Client: The target is phosphonoformate cytidylyltransferase from Streptomyces viridochromogenes.

Target sequence: MSAEQIAGTGVIHGRFQPLHLGHLEYLLAGAERCRTLVVGITNPDPWTTTEETTDPERGLPESNPCTFYERYLMVEGALTEAGVSHERLRIVPFPHSFPERLAHYAPADARYFVTVYDDWGDAKLDRFHALGLRTEVMWRRTDKPVSGGRVRRSIAEGQPWEHLVPPAVARVVKECGIDERIRA

Starting minibinder: RRSRRFRAALLRQANRFFTEYRTSDSDEERREAADVFRFYARILRRVTRDDDNFERLLERYLRAIER

Folding the sequences together gives this model.
Amino acid sequence: MSAEQIAGTGVIHGRFQPLHLGHLEYLLAGAERCRTLVVGITNPDPWTTTEETTDPERGLPESNPCTFYERYLMVEGALTEAGVSHERLRIVPFPHSFPERLAHYAPADARYFVTVYDDWGDAKLDRFHALGLRTEVMWRRTDKPVSGGRVRRSIAEGQPWEHLVPPAVARVVKECGIDERIRA
Amino acid sequence: RRSRRFRAALLRQANRFFTEYRTSDSDEERREAADVFRFYARILRRVTRDDDNFERLLERYLRAIER
């Protein structure tokens, strides 16, 4: 186990449309670094995210087929089946389009974990610093072999997709009819 | 016990994609299989840190894929 400082509370956020193995990797990395992990789900209500109009693809209904509750089930299922006890998890909306409201959903004094793959990750880090949040960069990488868009595209095209997501997520996608919703 | 079933499920998928890497005639399929295997290997390491023999096994497979 790393001798780096273990946080009392850590915060990770993501869109999880749907949650995939890349997400699981960094959620587990965050859980190793704190006693309580707060998982923030961004864009909790797609029709209220007007700032997504500056990045119109992220606001599109076809880019957001999963409801907040379905994503809650994905986060809960994926982490608990991987061995993170339920008592350690807090799953919350994370309206990052309204940064003044983040303290309504997650502790301002927590450690905010970030992974950096591109300039978007660096810009996110700068925004958190401007808000006075304590951050920790867990890694910097350039390759992203799985993305939410790839998973959604594979579903839409009838290509294999279940290997790209945790088993619990595959169950949620099928049981809630998300795969049928994407193909419609 | 759920964790054990989870680890077994991931291991089965990792073995499947390692086998596909070794046996596929398609360069694209081999690259995809290797990428998926690397994902599974990274996750498996985090959930099996208590098993040094398992970690050594994963390193051997990762070295075999090295590209």
């Amino acid at each position: 186990m790393s001798a780096e400082q273990i946080a009392g509370t850590g915060v990770i956020h993501g869109r999880f449309q749907p949650l995939h193995l890349g997400h699981l990797e960094y959620l587990l990395a965050g859980a190793e670094r704190c006693r309580t992990l707060v998982v923030g789900i961004t864009n909790p209500d797609p029709w209220t995210t007007t700032e997504e109009t500056t990045d119109p693809e992220r606001g599109l209904p076809e880019s957001n087929p999963c409801t907040f509750y379905e994503r809650y089930l994905m986060v809960e299922g994926a982490l608990t089946e991987a061995g993170v006890s339920h008592e350690r998890l807090r799953i919350v909306p994370f309206p990052h389009s309204f940064p003044e409201r983040l303290a309504h959903y997650a502790p301002a004094d927590a450690r905010y974990f970030v992974t950096v793959y591109d300039d978007w990750g660096d810009a996110k880090l700068d925004r958190f610093h401007a808000l006075g949040l304590r951050t920790e960069v867990m890694w910097r990488r350039t390759d992203k072999p799985v993305s939410g868009g790839r998973v959604r595209r594979s579903i839409a095209e009838g290509q294999p997709w279940e290997h790209l997501v945790p088993p619990a997520v595959a169950r949620v996608v099928k049981e809630c009819g998300i795969d049928e919703r994407i193909r419609a | 016990r759920r964790s054990r079933r989870f680890r077994a499920a991931l291991l089965r998928q990792a073995n499947r994609f390692f086998t596909e890497y070794r046996t596929s005639d398609s360069d694209e399929e081999r690259r995809e299989a290797a990428d998926v295997f690397r994902f599974y290997a990274r996750i498996l390491r985090r959930v099996t840190r208590d098993d040094d023999n398992f970690e050594r096994l994963l390193e051997r497979y990762l070295r075999a894929i090295e590209r």

Consultant: All structures and binding effects here are computed, not measured.

Client: What does L10E+Y40F do? Binder L10 grazes target P167, while Y40 rests on target L21 and hydrogen-bonds to the H163 backbone.

Consultant: This variant is predicted to bind much worse, with no reliable pose. Phenylalanine lacks the hydrogen-bonding hydroxyl, and glutamate brings charge near a nonpolar patch; either could be responsible.

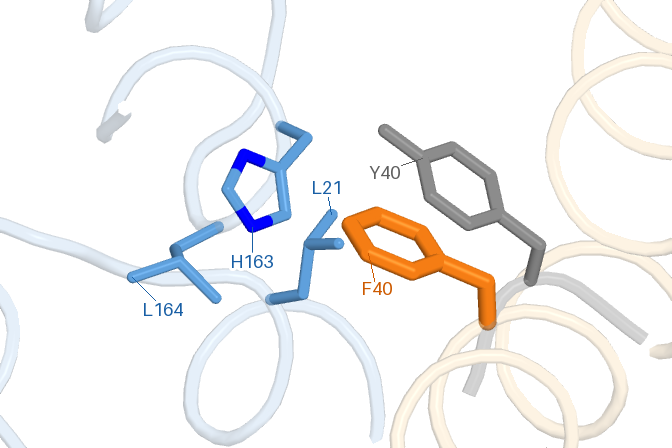
Y40F overlaid on the earlier pose near target L21, H163 and L164, with the old side chain gray, the new orange and target residues blue. Only one of the repeated predictions is pictured each time, with dashes for its possible hydrogen bonds; the discussion ignores those that don't recur across predictions.

Client: And Y40W+R42S? Binder R42 forms a salt bridge with target E25.

Consultant: Predicted binding is greatly reduced, and the placement is uncertain. Serine cannot replace that charge pair, and tryptophan may not fit the tyrosine's site.

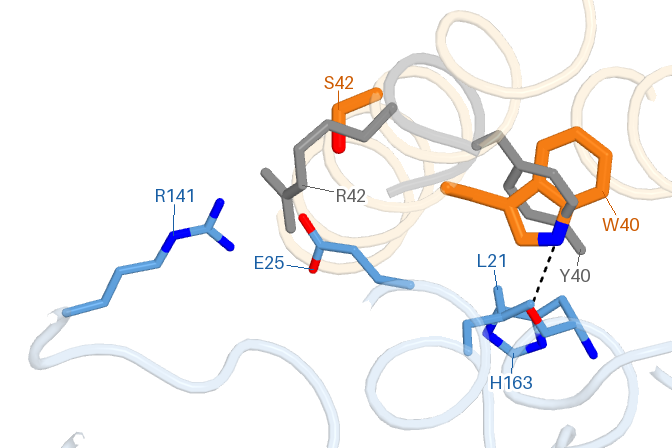
Y40W+R42S with target L21, E25, R141 and H163.

Client: What about F6L+Y40R? Binder F6 sits against target L24, E81, A82 and P167.

Consultant: It is predicted to bind worse. No dependable pose emerges, but arginine may be too polar to lie on target L21.

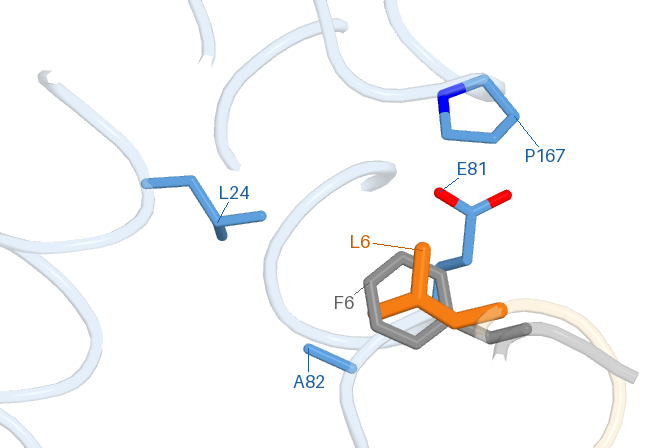
F6L with target L24, E81, A82 and P167.

Client: In Y40F+I43R+R46Q, binder I43 touches target L21, and R46 lies on target A29 and pairs with target E32.

Consultant: The combination is predicted to be very harmful, leaving the binding geometry unresolved. Losing a hydroxyl, charging a hydrophobic position and removing a salt bridge could all contribute.

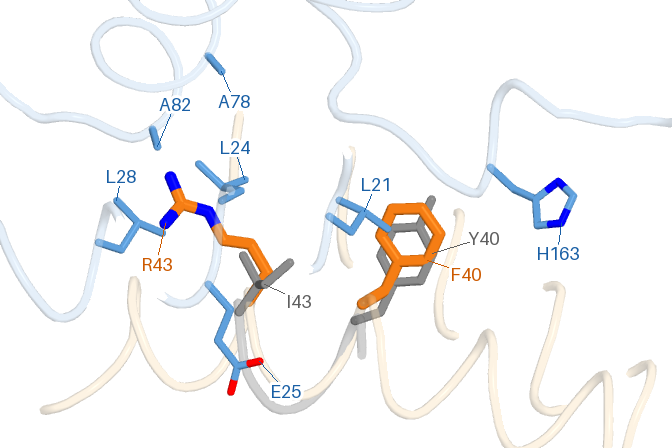
I43R and Y40F overlaid on the earlier pose near target L21, L24, E25 and H163.

Client: How does F6Y+L10I fare, changing two binder residues beside target P167?

Consultant: Predicted binding is sharply reduced, without a trustworthy pose. The added hydroxyl may lack room, or the branched isoleucine may suit helix 1 poorly.

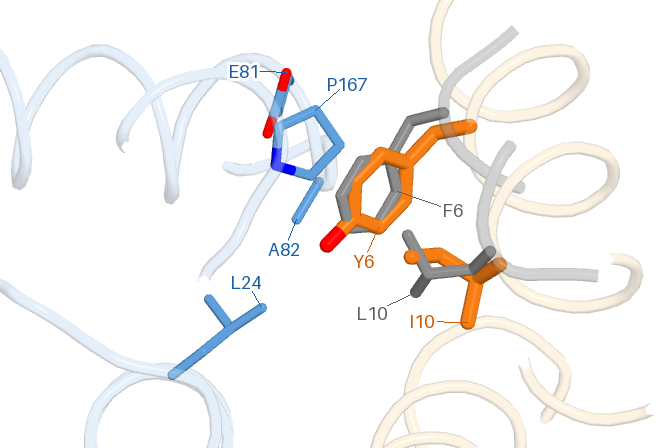
F6Y+L10I with target L24, E81, A82 and P167.

Client: And F6L+D35A? Binder D35, on helix 2, has no lasting target contact.

Consultant: This is predicted to bind much better and becomes the parent sequence. Binder L6 keeps target L24, E81 and A82 but loses P167. Binder S3, L10 and R42 gain target A82, L21 and R141 respectively, while F17 leaves target H163. A35 makes no steady contact; alanine may stabilize the helix, though neither edit is isolated.

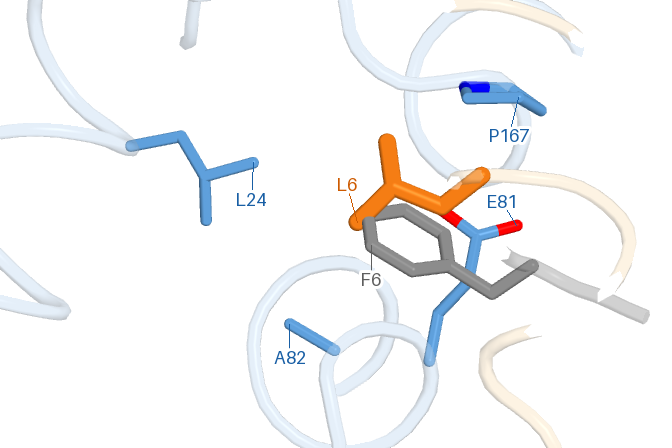
F6L with target L24, E81, A82 and P167.

Client: What about R2K+Y40F+R49K? Binder R2 skims target T80 and E81, Y40 bonds to target H163, and R49 pairs with target E32.

Consultant: Predicted binding is reduced. Binder K2 still brushes target E81 and K49 keeps the salt bridge. F40 stays on target L21 but loses the hydrogen bond, the likeliest cost.

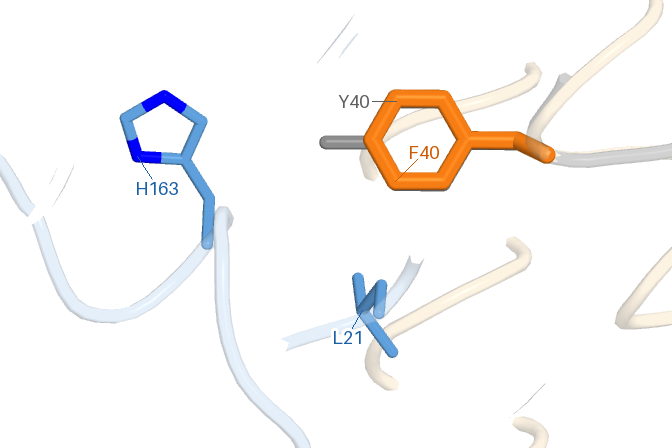
Y40F with target L21 and H163.

Client: And I43F+R46W? Binder I43 now contacts target L21 and E25, while R46 meets target L28, A29 and E32.

Consultant: The variant is predicted to bind far worse and cannot be placed reliably. The rings may crowd the target helix, and tryptophan cannot form the salt bridge.

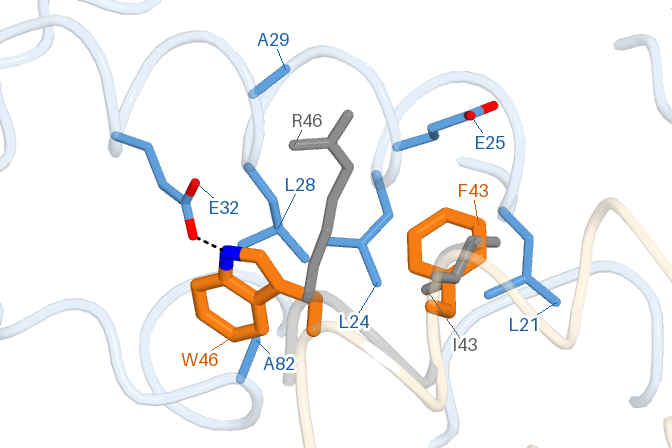
I43F+R46W with target L21, E25, L28 and E32.

Client: L6F+F39L restores the binder's ring beside target L24 and replaces F39, which covers target L21, G22, P145 and V146. What happens?

Consultant: Predicted binding is improved, so both edits enter the parent sequence. Binder F6 regains target P167, and L39 trades target V146 for E25. Binder L10 shifts from target L21 to P167, F17 returns to target H163, and binder E32 again pairs with target R150, though S3 and Q13 lose contacts. Leucine may fit more easily against target G22.

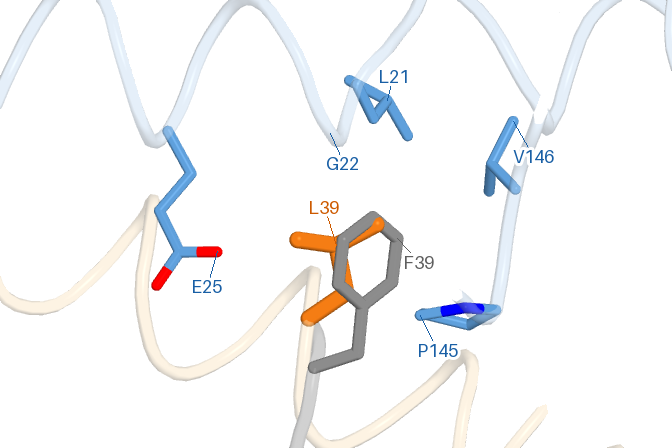
F39L with target L21, G22, E25, P145 and V146.

Client: What of V36L+V47T? Binder V36 lightly touches target P145 and R150, and V47 target L28 and A82.

Consultant: The pair is predicted to be harmless but no help, so the parent sequence stays. Binder L36 brushes target V146, R150, H163 and L164, and T47 keeps the same neighbors. Such glancing contacts probably matter little.

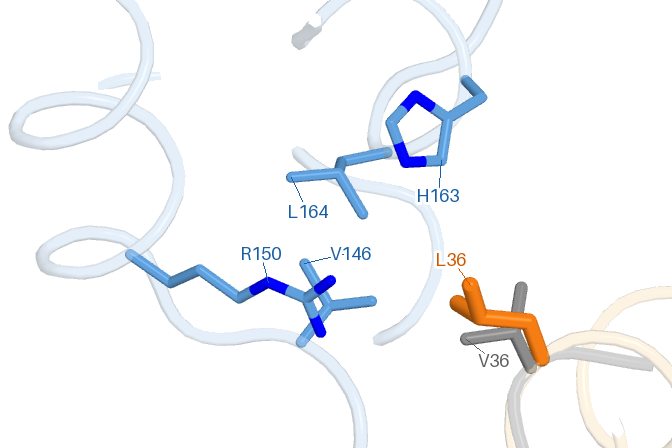
V36L with target V146, R150, H163 and L164.

Client: And S3V+L10F+R46W? Binder S3 grazes target E81 and G83, L10 lies on target P167, and R46 pairs with target E32.

Consultant: It is predicted to bind worse. Binder V3 remains peripheral and F10 adds target L21. W46 hydrogen-bonds to the target L28 backbone and contacts L28, E32 and V84. These gains may not repay the lost salt bridge and binder L39's separation from target P145.

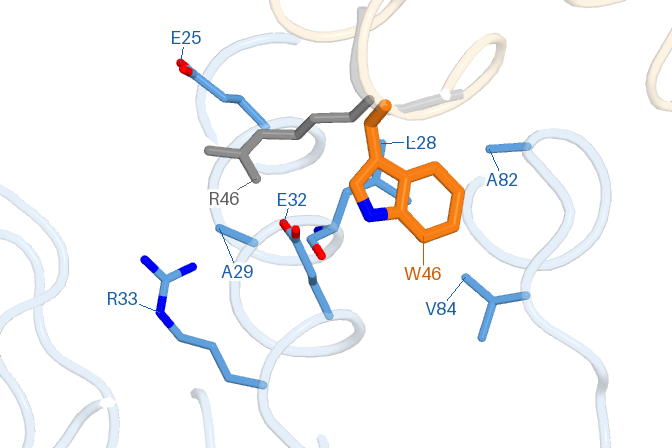
R46W with target L28, A29, E32 and V84.

Client: What about R2A+A9T+V36L? Binder R2 hydrogen-bonds to target T80 and leans on E81, A9 skims target P167, and V36 brushes target P145 and R150.

Consultant: These edits are predicted to be helpful and join the parent sequence. Binder A2 settles on target A82, T9 rests on target P167, and L36 stays in light contact. Binder S3 gains a backbone-to-backbone hydrogen bond with target E81, perhaps because a smaller neighbor lets the chain approach.

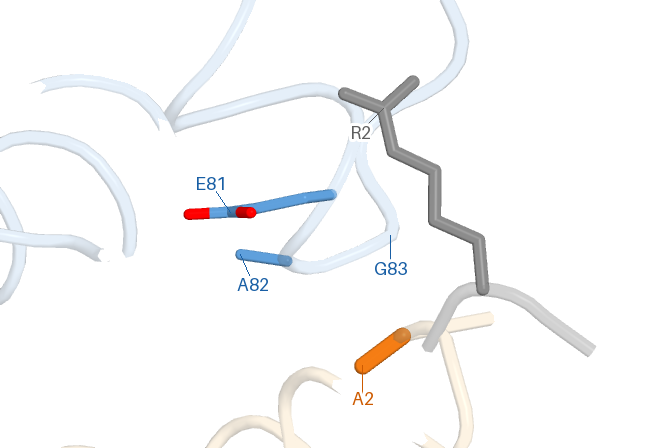
R2A near target E81, A82 and G83, with the old binder overlaid on the new pose.

Client: And F17I+L39Y? Binder F17 lies against target H163, and L39 against target L21, G22, E25 and P145.

Consultant: Predicted binding is strongly reduced. Binder I17 hardly reaches target H163, and Y39 swaps target E25 for V146. Although binder Q13 and L36 gain contacts, losing the ring at 17 or adding bulk at 39 may outweigh them.

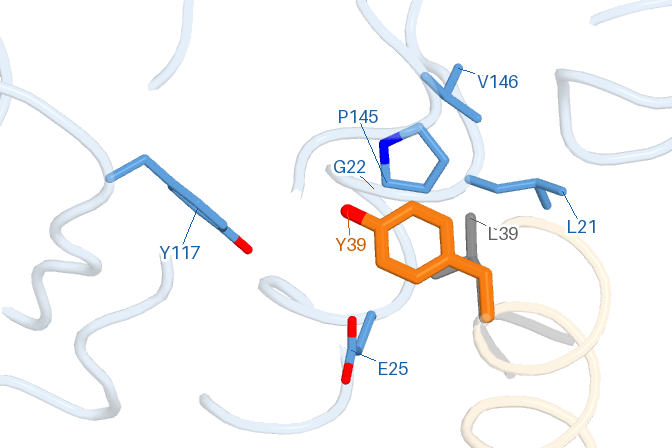
L39Y with target L21, G22, E25, P145 and V146.

Client: How about A2F+R42Y+R46D? Binder A2 touches target A82, while R42 and R46 pair with target E25 and E32.

Consultant: This variant is predicted to bind much worse, with no credible pose. Neither salt bridge can form, and aspartate probably repels target E32.

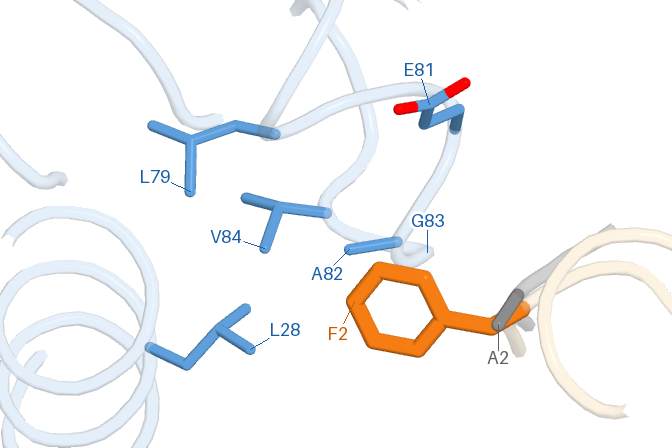
A2F overlaid on the earlier pose near target E81, A82, G83 and V84.

Client: And E32D+F54I? Binder E32 pairs with target R150; F54, on helix 3, has no persistent target contact.

Consultant: Predicted binding is improved, making this the parent sequence. Binder D32 keeps the salt bridge, I54 stays off the interface, and L10 loses target P167. The contacts do not explain the gain.

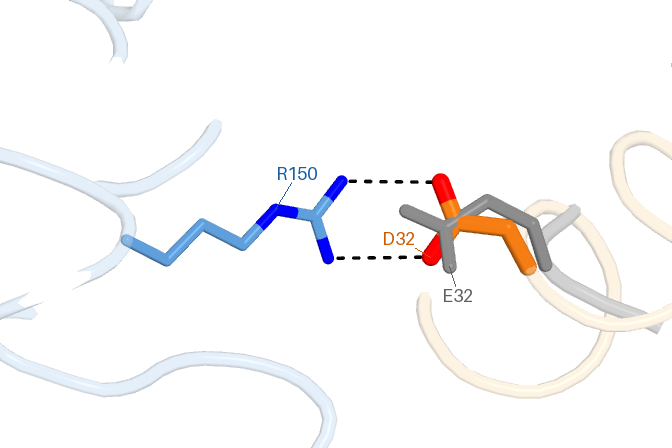
E32D with target R150.

Client: What does D32E+E66N do? Binder D32 pairs with target R150, and E66 makes no regular target contact.

Consultant: Predicted binding is essentially unchanged, and neither edit is kept. Binder E32 holds the same salt bridge, while L39 loses target G22. Either acid seems to serve.

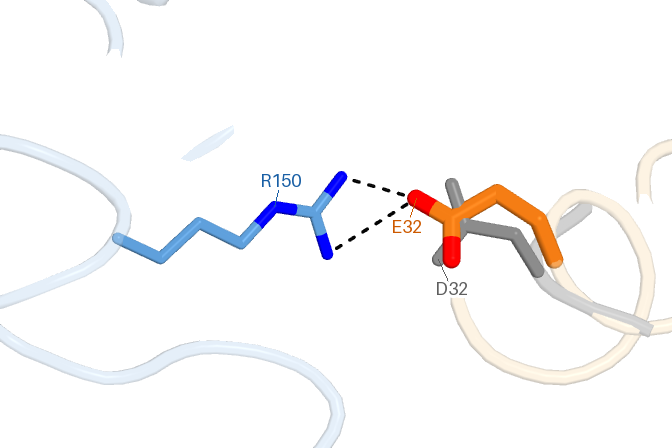
D32E with target R150.

Client: Which design comes out best?

Consultant: The one carrying R2A+A9T+E32D+D35A+V36L+F39L+F54I is predicted to bind far better than the start, with a confidently modelled interface.

Final sequence: RASRRFRATLLRQANRFFTEYRTSDSDEERRDAAALFRLYARILRRVTRDDDNIERLLERYLRAIER

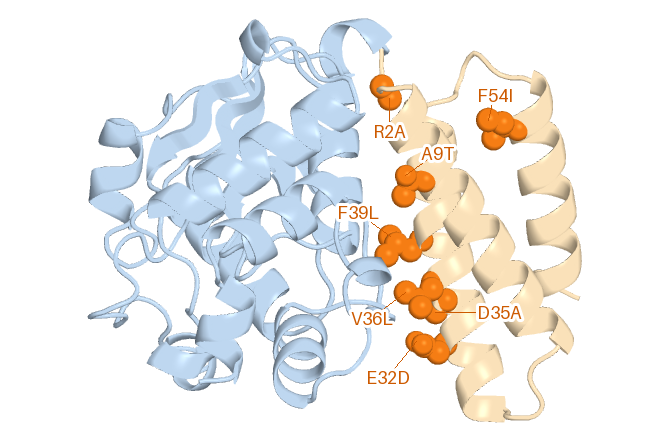
The final complex, with the target pale blue, the binder pale orange and side chains differing from the start as orange spheres.

Client: What does this target want from a binder?

Consultant: The predictions favor a hydrophobic center bordered by charge pairs, though edits came in groups, so individual roles are inferred. Binder Y40 appears central, its ring on target L21 and its hydroxyl on the H163 backbone. Aliphatic L39 and I43 suit the target surface around L21 and E25, F6 or possibly leucine suits target L24 and A82, and F17 suits target H163.

At the edges, they favor binder R42 facing target E25, R46 and a positive residue at 49 facing target E32, and an acid at binder 32 facing target R150. A small residue at 2 and alanine at 35 accompany predicted gains. They argue against replacing Y40, removing the charge of R42 or R46, or putting charges or larger rings at 39 and 43 without further evidence.